A methionine sits in the middle of this site, its flexible, nonpolar side chain projecting from a helix among polar and charged neighbours. The target is a gluconate 2-dehydrogenase subunit 3 family protein from Brevibacterium, and the binder is a helical minibinder of 70 residues.

Target sequence: MATQPQHSTTDRSSGEGIGFALLEAVFATTPADRAPDADTDVVHRLETFHETYPNVGDDLQALINLGEAPVREVMGEDMMAGRLKSEALMDAAMSFANLDPRVSTAADAAAHSRADLEAAYTAVPGLGAGTFEQFLSRLGLPGSEG

Starting binder: SSEEYFRKMKKILERLRKDYKEARKKAKDEEERRELRKMYLNNLEYIKRFLERKGLLNERLLRFFRKVAQ

Structure prediction before any mutation:
């Protein structure tokens, strides 16, 4: 059995991989102009997704390989900018995969410029600067503001 | 460059195909294999449409999509 030498660290990104951070940014709607009090069902769906597809949490290639339909089956058919949030999620994963260097993990994102990450994220209709800041916060990345 | 972009997309599609083939080897019966293939082809079609919407789908990539869909 392999041991994890996580002895005493200040690494605060351990609970949020890039796939889960992205999923939460897309599906948990906390933009400044929305009341989030109707989102209890979303929280339960996120928990179900995490339990069902743990390998997707910090691997955007695994999310791409899973595909839109399984995401929709767990997360539902809520819409964003005239199309399914599950489609927006897949577009964002592909947008990050198209970056150079390619972004597939939280570690990859940490090594990338914030401007490139924001451009890739906001290229997806319905994904704006507000939810991008939430995405970075959930990912545990510095660089939105000191 | 056009060549670096093709190689990047090829890597993405090759890993998708690899994961599909591994899942297919573990399938219990023909119904499960049929469902796995349906999901795989839907994922390929989604990626192709994404690239079309972005103006990134060229003839070389189209030929590769056809190859991996076999």
């Amino acid at each position: 059995m392999a041991t994890q030498p996580q002895h005493s660290t200040t690494d605060r990104s351990s609970g949020e991989g890039i796939g889960f951070a992205l999923l939460e940014a897309v599906f948990a709607t906390t933009p400044a102009d929305r009341a989030p009090d109707a989102d209890t069902d979303v929280v339960h769906r996120l928990e179900t997704f995490h339990e069902t597809y743990p390998n997707v949490g910090d691997d955007l290639q695994a999310l791409i390989n899973l595909g839109e339909a399984p995401v929709r089956e767990v997360m539902g058919e809520d819409m964003m900018a005239g199309r399914l949030k599950s489609e927006a999620l897949m577009d964002a994963a592909m947008s990050f995969a198209n970056l150079d260097p390619r972004v597939s993990t939280a570690a990859d994102a940490a090594a990338h410029s914030r401007a490139d990450l924001e451009a890739a994220y906001t290229a997806v209709p319905g994904l704006g600067a507000g939810t991008f800041e939430q995405f970075l916060s959930r990912l545990g990345l510095p660089g939105s503001e000191g | 460059s056009s060549e670096e972009y093709f190689r990047k997309m090829k890597k993405i599609l090759e890993r998708l195909r690899k994961d599909y083939k591994e899942a297919r080897k573990k399938a219990k019966d023909e119904e499960e294999r049929r469902e796995l293939r349906k999901m795989y082809l839907n994922n390929l079609e989604y990626i192709k449409r994404f690239l079309e919407r972005k103006g990134l789908l060229n003839e070389r990539l189209l030929r590769f999509f056809r190859k991996v869909a076999q």

All structures and outcomes here are computed, with predicted complexes judged at their interface, and none is measured. Each mutant is built on the best design so far, called the parent. Edited residues always belong to the binder, and the partners they touch to the target.

## Mutant 1: N43Y

Asn43, on the binder's second helix, hydrogen bonds to the backbone of target Asn65. With N43Y, predicted binding goes down sharply. The mutant cannot be placed reliably on the target. A rigid aromatic ring is probably too large for a position so close to the target's backbone.

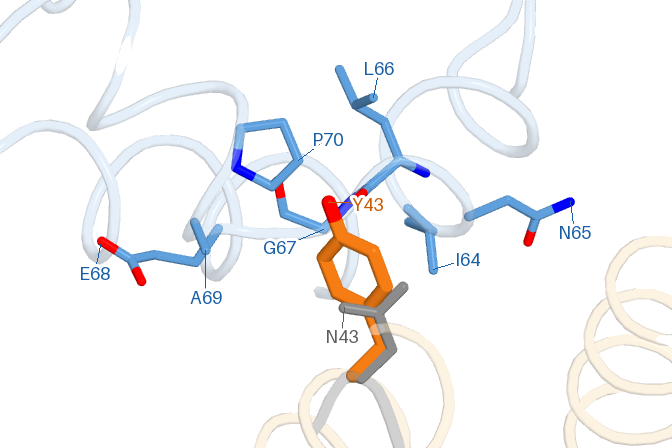
N43Y laid onto the parent's pose near target Ile64 to Pro70, with the old side chain gray, the new one orange and the target's residues blue. The close-ups each come from a single predicted structure, whose polar contacts are dashed; the description keeps to bonds found in a majority of the models.

## Mutant 2: D19N

Asp19, on the first helix, hydrogen bonds to target Asn65, and D19N removes its charge. This mutant probably binds more weakly than the parent in the model. Asn19 rests against Asn65 without the hydrogen bond. A carboxylate may suit that amide better, though the case is uncertain, since binder Lys8 and Met9 gain contacts elsewhere.

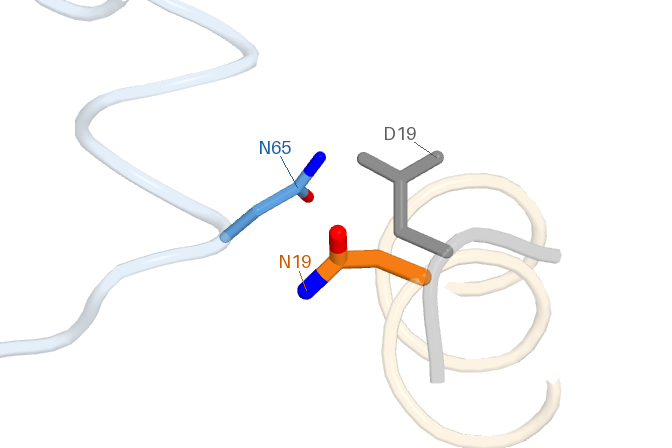
D19N beside target Asn65.

## Mutant 3: K8F, N43A, R53Y

Lys8 hydrogen bonds to the backbone of target Asn98 and Leu99, Asn43 to that of Asn65, and Arg53 forms a salt bridge with Asp91. It seems from the prediction that the triple mutant binds less strongly than the parent. Its position on the target is uncertain. Polar links disappear at both ends of the interface and in the middle, so no single edit can be blamed.

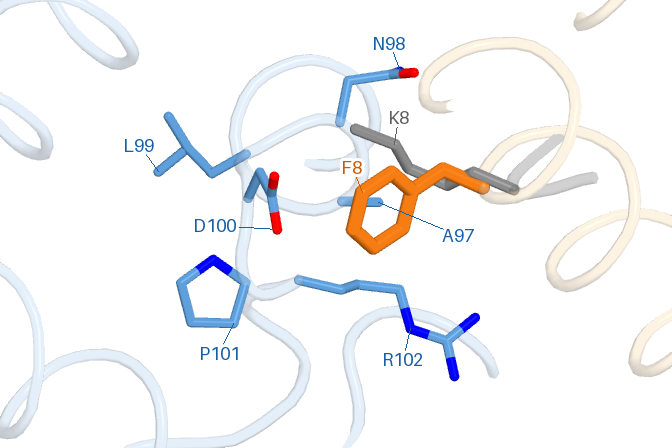
K8F with target Ala97 to Arg102.

## Mutant 4: I47V, L51F

Ile47 lies against target Met94, the central methionine, while Leu51 has no lasting contact with the target. Of parent and mutant, the better predicted binder is the parent. No dependable complex emerges. Valine may cover Met94 less well, or phenylalanine may disturb the binder's own packing.

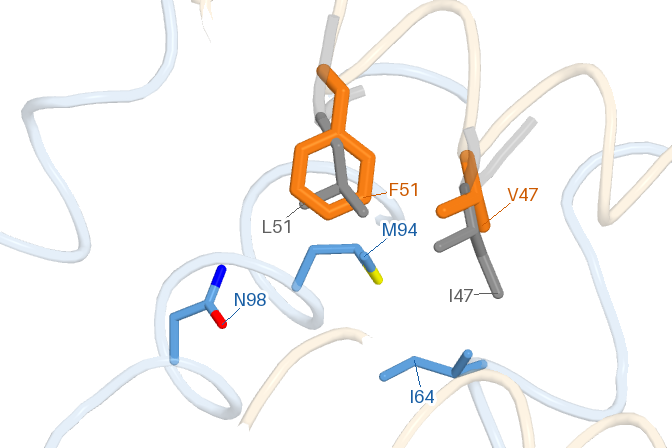
I47V and L51F with target Ile64, Met94 and Asn98.

## Mutant 5: R15E, L36I, F64L

Arg15 touches target Gln61 and pairs with Asp59, but also lies near the positive Arg102. Binder Leu36 and Phe64 make no regular contact. These edits yield a much tighter predicted binder, and the mutant becomes the parent.

Glu15 keeps the Gln61 contact and forms a salt bridge with Arg102, while Ile36 and Leu64 stay off the target. Binder Met9 now reaches Met94, and Asp19 loses its hydrogen bond to Asn65. Turning repulsion into attraction is the likeliest explanation, although the charge reversal is never tested alone.

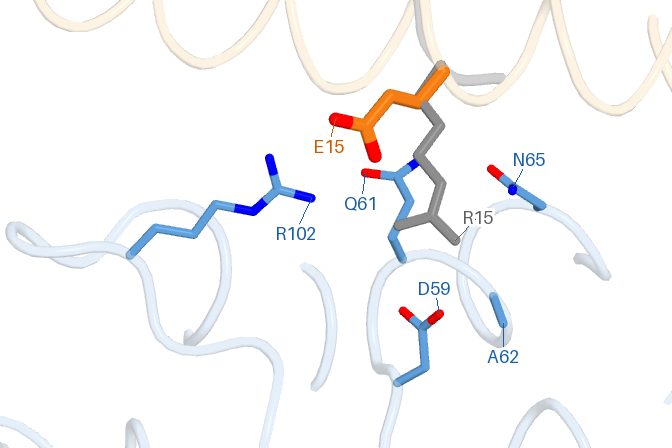
R15E among target Asp59, Gln61, Asn65 and Arg102.

## Mutant 6: I12A, E15I, I47K

Ile12 touches target Ala97 and makes a backbone hydrogen bond with Gln61. Glu15 pairs with Arg102, and Ile47 meets Met94. The computed verdict on binding is much worse, with no trustworthy placement of the binder. The edits shrink one hydrophobic side chain, remove the acid and put a charge beside the methionine, and any of these could be costly.

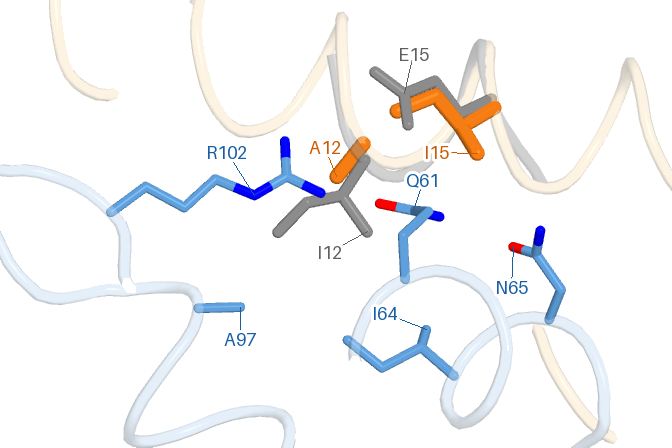
I12A and E15I laid onto the parent's pose, with target Gln61, Ile64, Ala97 and Arg102.

## Mutant 7: K8R

Lys8 hydrogen bonds to the backbone of Asn98, in a target loop. With K8R, predicted binding goes up, and the edit is carried forward. Arg8 keeps that bond and also lies against Asn98 and Asp100. Its broad, flat guanidinium group probably covers more of the loop than the small amine of lysine, while preserving the positive charge.

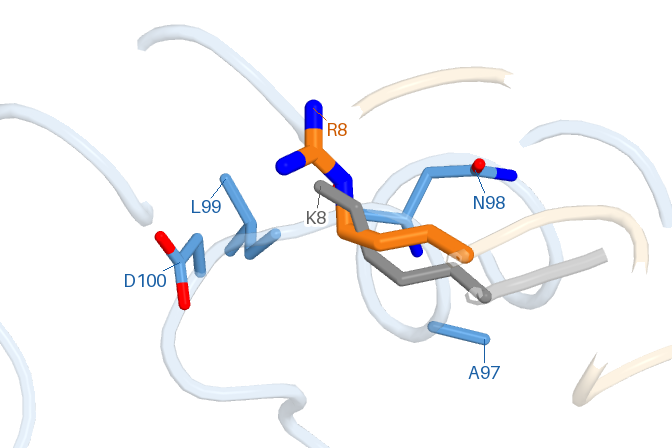
K8R with target Ala97, Asn98, Leu99 and Asp100.

## Mutant 8: D19N, R24Y

In this parent, Asp19 simply touches target Asn65, and Arg24 has no stable partner on the target. The mutant is predicted to bind more weakly than the parent. Asn19 still touches Asn65 and Tyr24 adds no contact, so the contacts do not explain the loss. Its direction does agree with the earlier, tentative result for D19N.

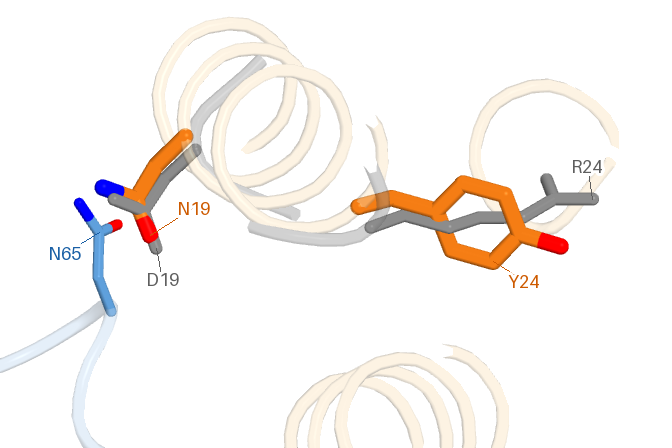
D19N and R24Y, with target Asn65.

## Mutant 9: K11H, E15Q, Y46L

Lys11 sits near the like charge of target Arg102, with which Glu15 pairs. Tyr46 lies across Glu68, Glu87 and Met90, hydrogen bonding to Asp91 and the Glu87 backbone. It seems that the modelled mutant binds far less strongly than the parent.

His11 gains a hydrogen bond to Arg102, but Gln15 has no salt bridge. Leu46 retains only the contacts with the glutamates, and binder Asn43 loses its bond to the Asn65 backbone. These losses apparently outweigh anything the histidine offers.

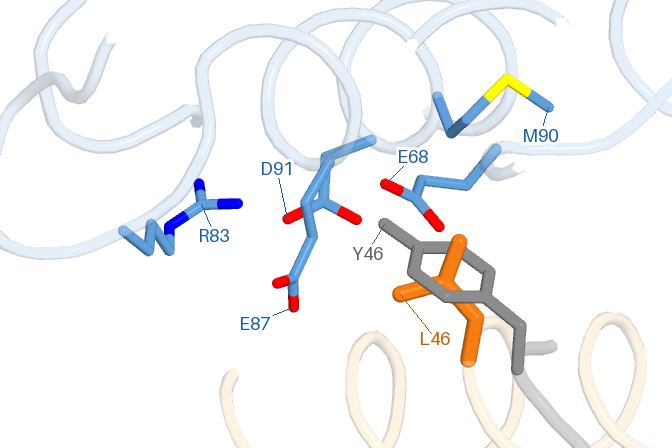
Y46L among target Glu68, Glu87, Met90 and Asp91.

## Mutant 10: Y46I

Here Tyr46 changes alone, with its ring on target Met90 and its hydrogen bonds to Glu87 and Asp91. Of the two designs, the prediction favors the parent.

Like leucine, Ile46 touches only Glu68 and Glu87, and Asn43 again loses its bond. Binder Arg49 gains a salt bridge to Glu87 and Phe50 reaches Ser95, without making up the difference. The position seems to need tyrosine's combination of a long, flat surface and a hydroxyl.

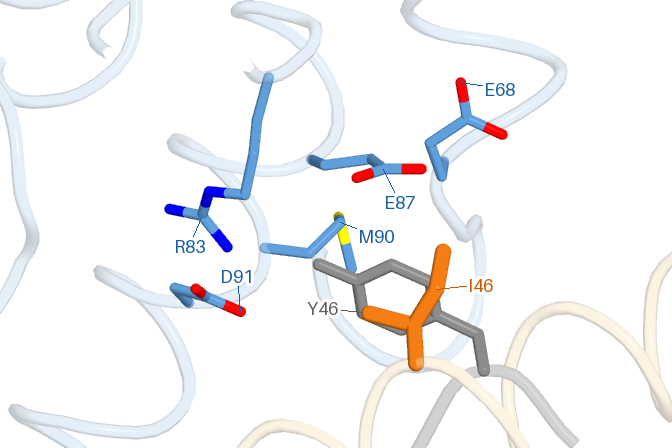
Y46I among target Glu68, Glu87, Met90 and Asp91.

## Mutant 11: L16Y, M39I, R53T

Leu16 touches target Asn65, Met39 touches Pro70, and Arg53 pairs with Asp91. Together, the edits yield a much looser predicted binder. Tyr16 adds a hydrogen bond to the Asn65 backbone and binder Asp19 regains its bond to Asn65, but Ile39 and Thr53 lose their partners. The shorter side chains probably cannot reach, and crowding by the tyrosine may also contribute.

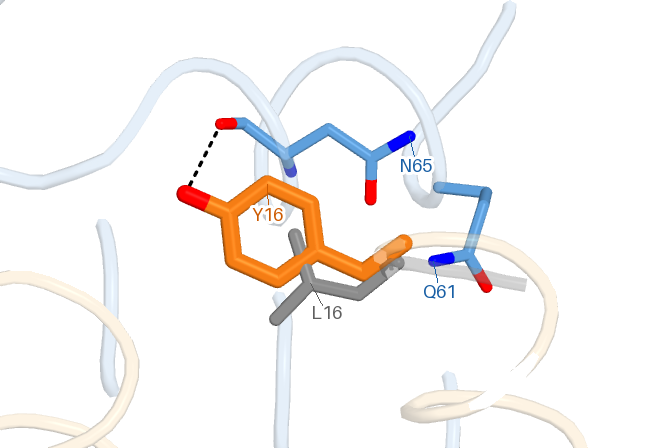
L16Y beside target Gln61 and Asn65.

## Mutant 12: Y5L, E15T, M39L

Tyr5 rests on target Asn98, Glu15 pairs with Arg102, and Met39 meets Pro70. The verdict from modelling is that binding worsens. Leu5 only grazes Asn98, Leu39 only brushes Ala69, and Thr15 keeps Gln61 without the salt bridge. All three contacts thin out, so the cost may be shared.

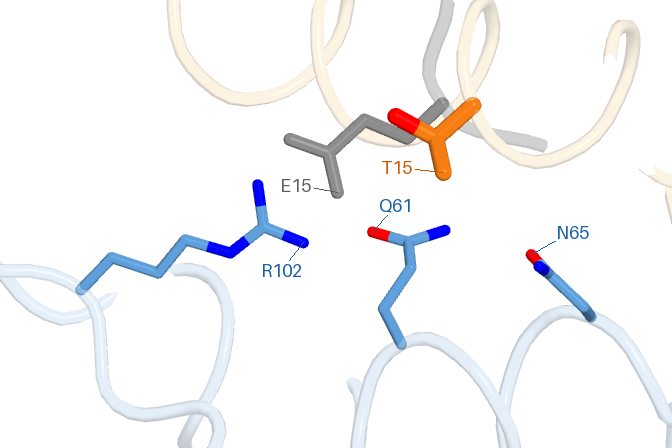
E15T with target Gln61, Asn65 and Arg102.

## Mutant 13: I12L, Y46R, I47L

Ile12 touches target Ala97, Tyr46 spans Met90 and its acidic neighbours, and Ile47 meets Met94. With these edits, predicted binding falls steeply, and no convincing bound arrangement is found. Arginine might look suited to the acids, but it lacks tyrosine's ring and hydroxyl. The leucines could matter too, since they branch differently from isoleucine.

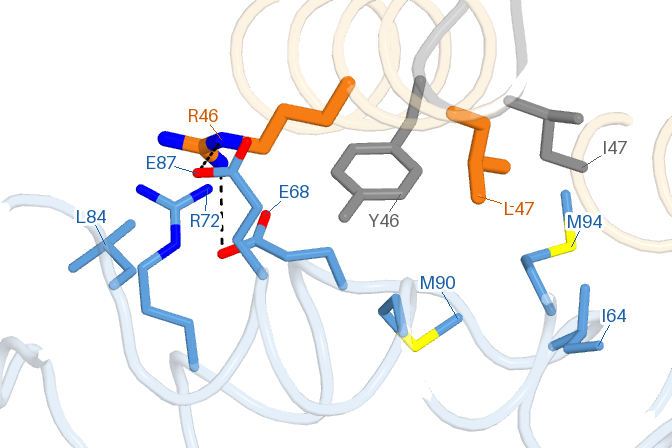
Y46R and I47L with target Glu68, Glu87, Met90 and Met94.

## Mutant 14: L16A, F50Y

Leu16 lies against target Asn65, and Phe50 against Asp91 and Met94. This mutant is predicted to bind more strongly than the parent, and both edits are kept.

Ala16 makes only glancing contact with Gln61 and Asn65, while Tyr50 keeps the same partners, so the contacts offer no clear explanation. Alanine favors helices and may ease the fit against a polar surface. Tyrosine's hydroxyl may suit the surroundings of Asp91, though no new hydrogen bond appears.

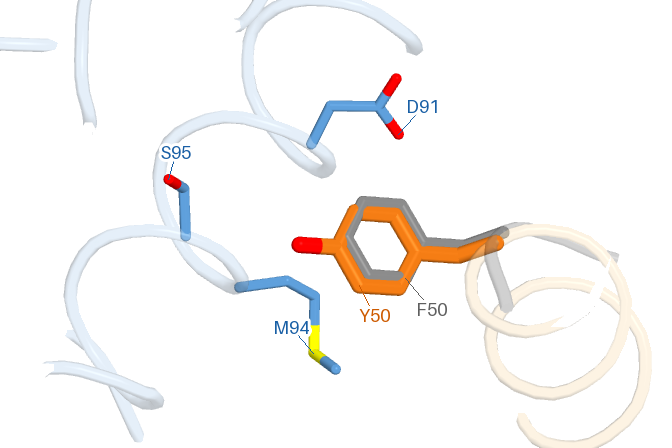
F50Y with target Asp91, Met94 and Ser95.

## Mutant 15: N43L

Asn43 now hydrogen bonds to the backbone of both target Ile64 and Asn65. The N43L mutant seems, by computation, to bind about as strongly as the parent, which stays in place.

Leu43 nestles against the same residues. Elsewhere, binder Arg8 gains contact with Asp100 and Tyr46 loses its bond to the Glu87 backbone. Nonpolar packing apparently can replace the hydrogen bonds here. Leucine is close to asparagine in shape, so its result beside that of tyrosine suggests that size matters more than polarity.

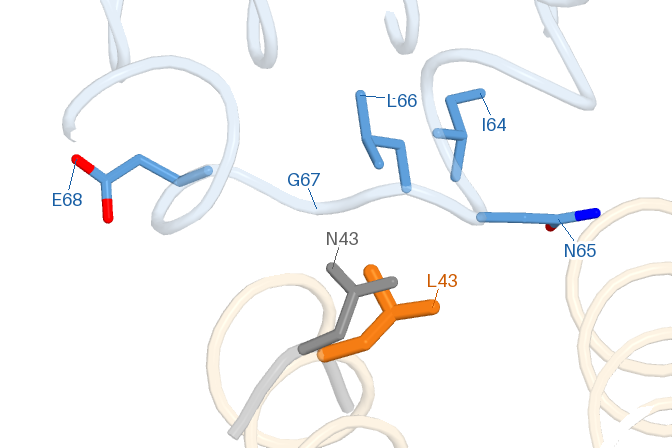
N43L beside target Ile64 to Glu68.

## Mutant 16: I12N, D19Y

Ile12 fits against target Ile64 and Ala97, and Asp19 touches Asn65. Of parent and mutant, the parent is by far the better predicted binder. The model finds no reliable way to seat the mutant. An amide probably suits the nonpolar patch poorly, though the bulk of Tyr19 could also be responsible.

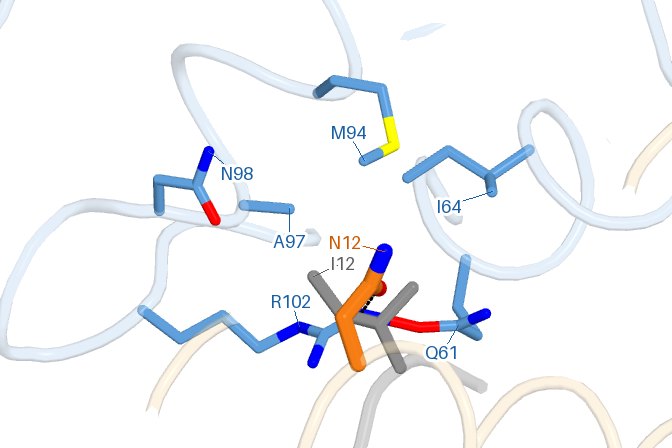
I12N among target Gln61, Ile64, Met94 and Ala97.

## Mutant 17: A16L, R53E

Ala16 only skims target Gln61 and Asn65. Arg53 pairs with Asp91 but lies close to the positive Arg83. The two edits yield a looser predicted binder.

Leu16 restores the contact with Asn65, and Glu53 exchanges Asp91 for a salt bridge with Arg83. Binder Tyr46 gains contact with Glu68 but loses a hydrogen bond to the Asp91 backbone. Asp91 may be the more valuable partner, or the return of leucine may undo an earlier gain.

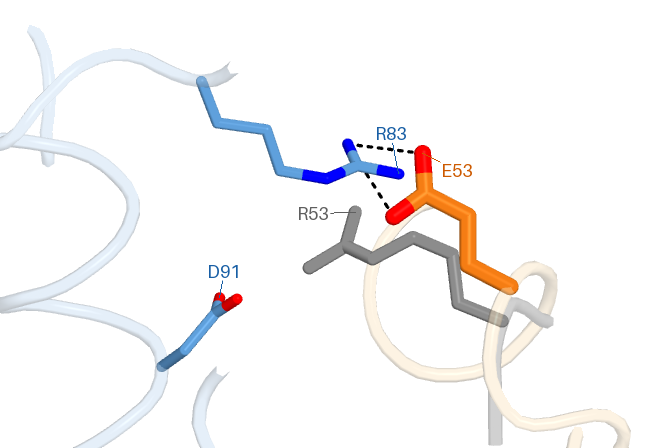
R53E with target Arg83 and Asp91.

## What the target wants

The best design overall is mutant 14, carrying K8R, R15E, L16A, L36I, F50Y and F64L. It is predicted to bind far better than the start, with a confidently modelled interface.

Final binder: SSEEYFRRMKKILEEARKDYKEARKKAKDEEERREIRKMYLNNLEYIKRYLERKGLLNERLLRLFRKVAQ

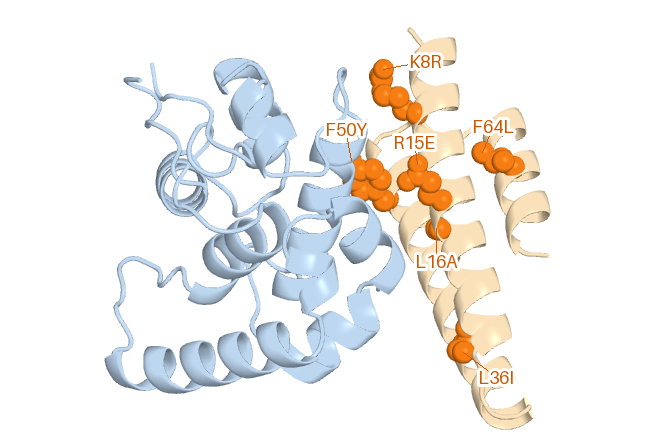
The final complex, with the target pale blue, the binder pale orange and the side chains that differ from the start as orange spheres.

On the binder's first helix, the predictions favor arginine at position 8 against the target's Asn98 loop, isoleucine at 12 against Ile64 and Ala97, and glutamate at 15 facing Arg102. They lean toward a small residue at 16 and aspartate at 19.

On the second helix, they favor tyrosine at 46 for Met90, Glu87 and Asp91, an aromatic ring at 50 over Met94, and arginine at 53 for Asp91. Position 43 accepts asparagine or leucine, while Met39 and Ile47 seem best retained. Of all these preferences, only those at 8, 19, 43 and 46 are tested by single edits.

The predictions argue against a large ring at 43, an aliphatic replacement for Tyr46, polar groups at 12 or 47, and loss of the acid at 15. A new hydrogen bond or salt bridge is no assurance of better predicted binding when established contacts are given up alongside it.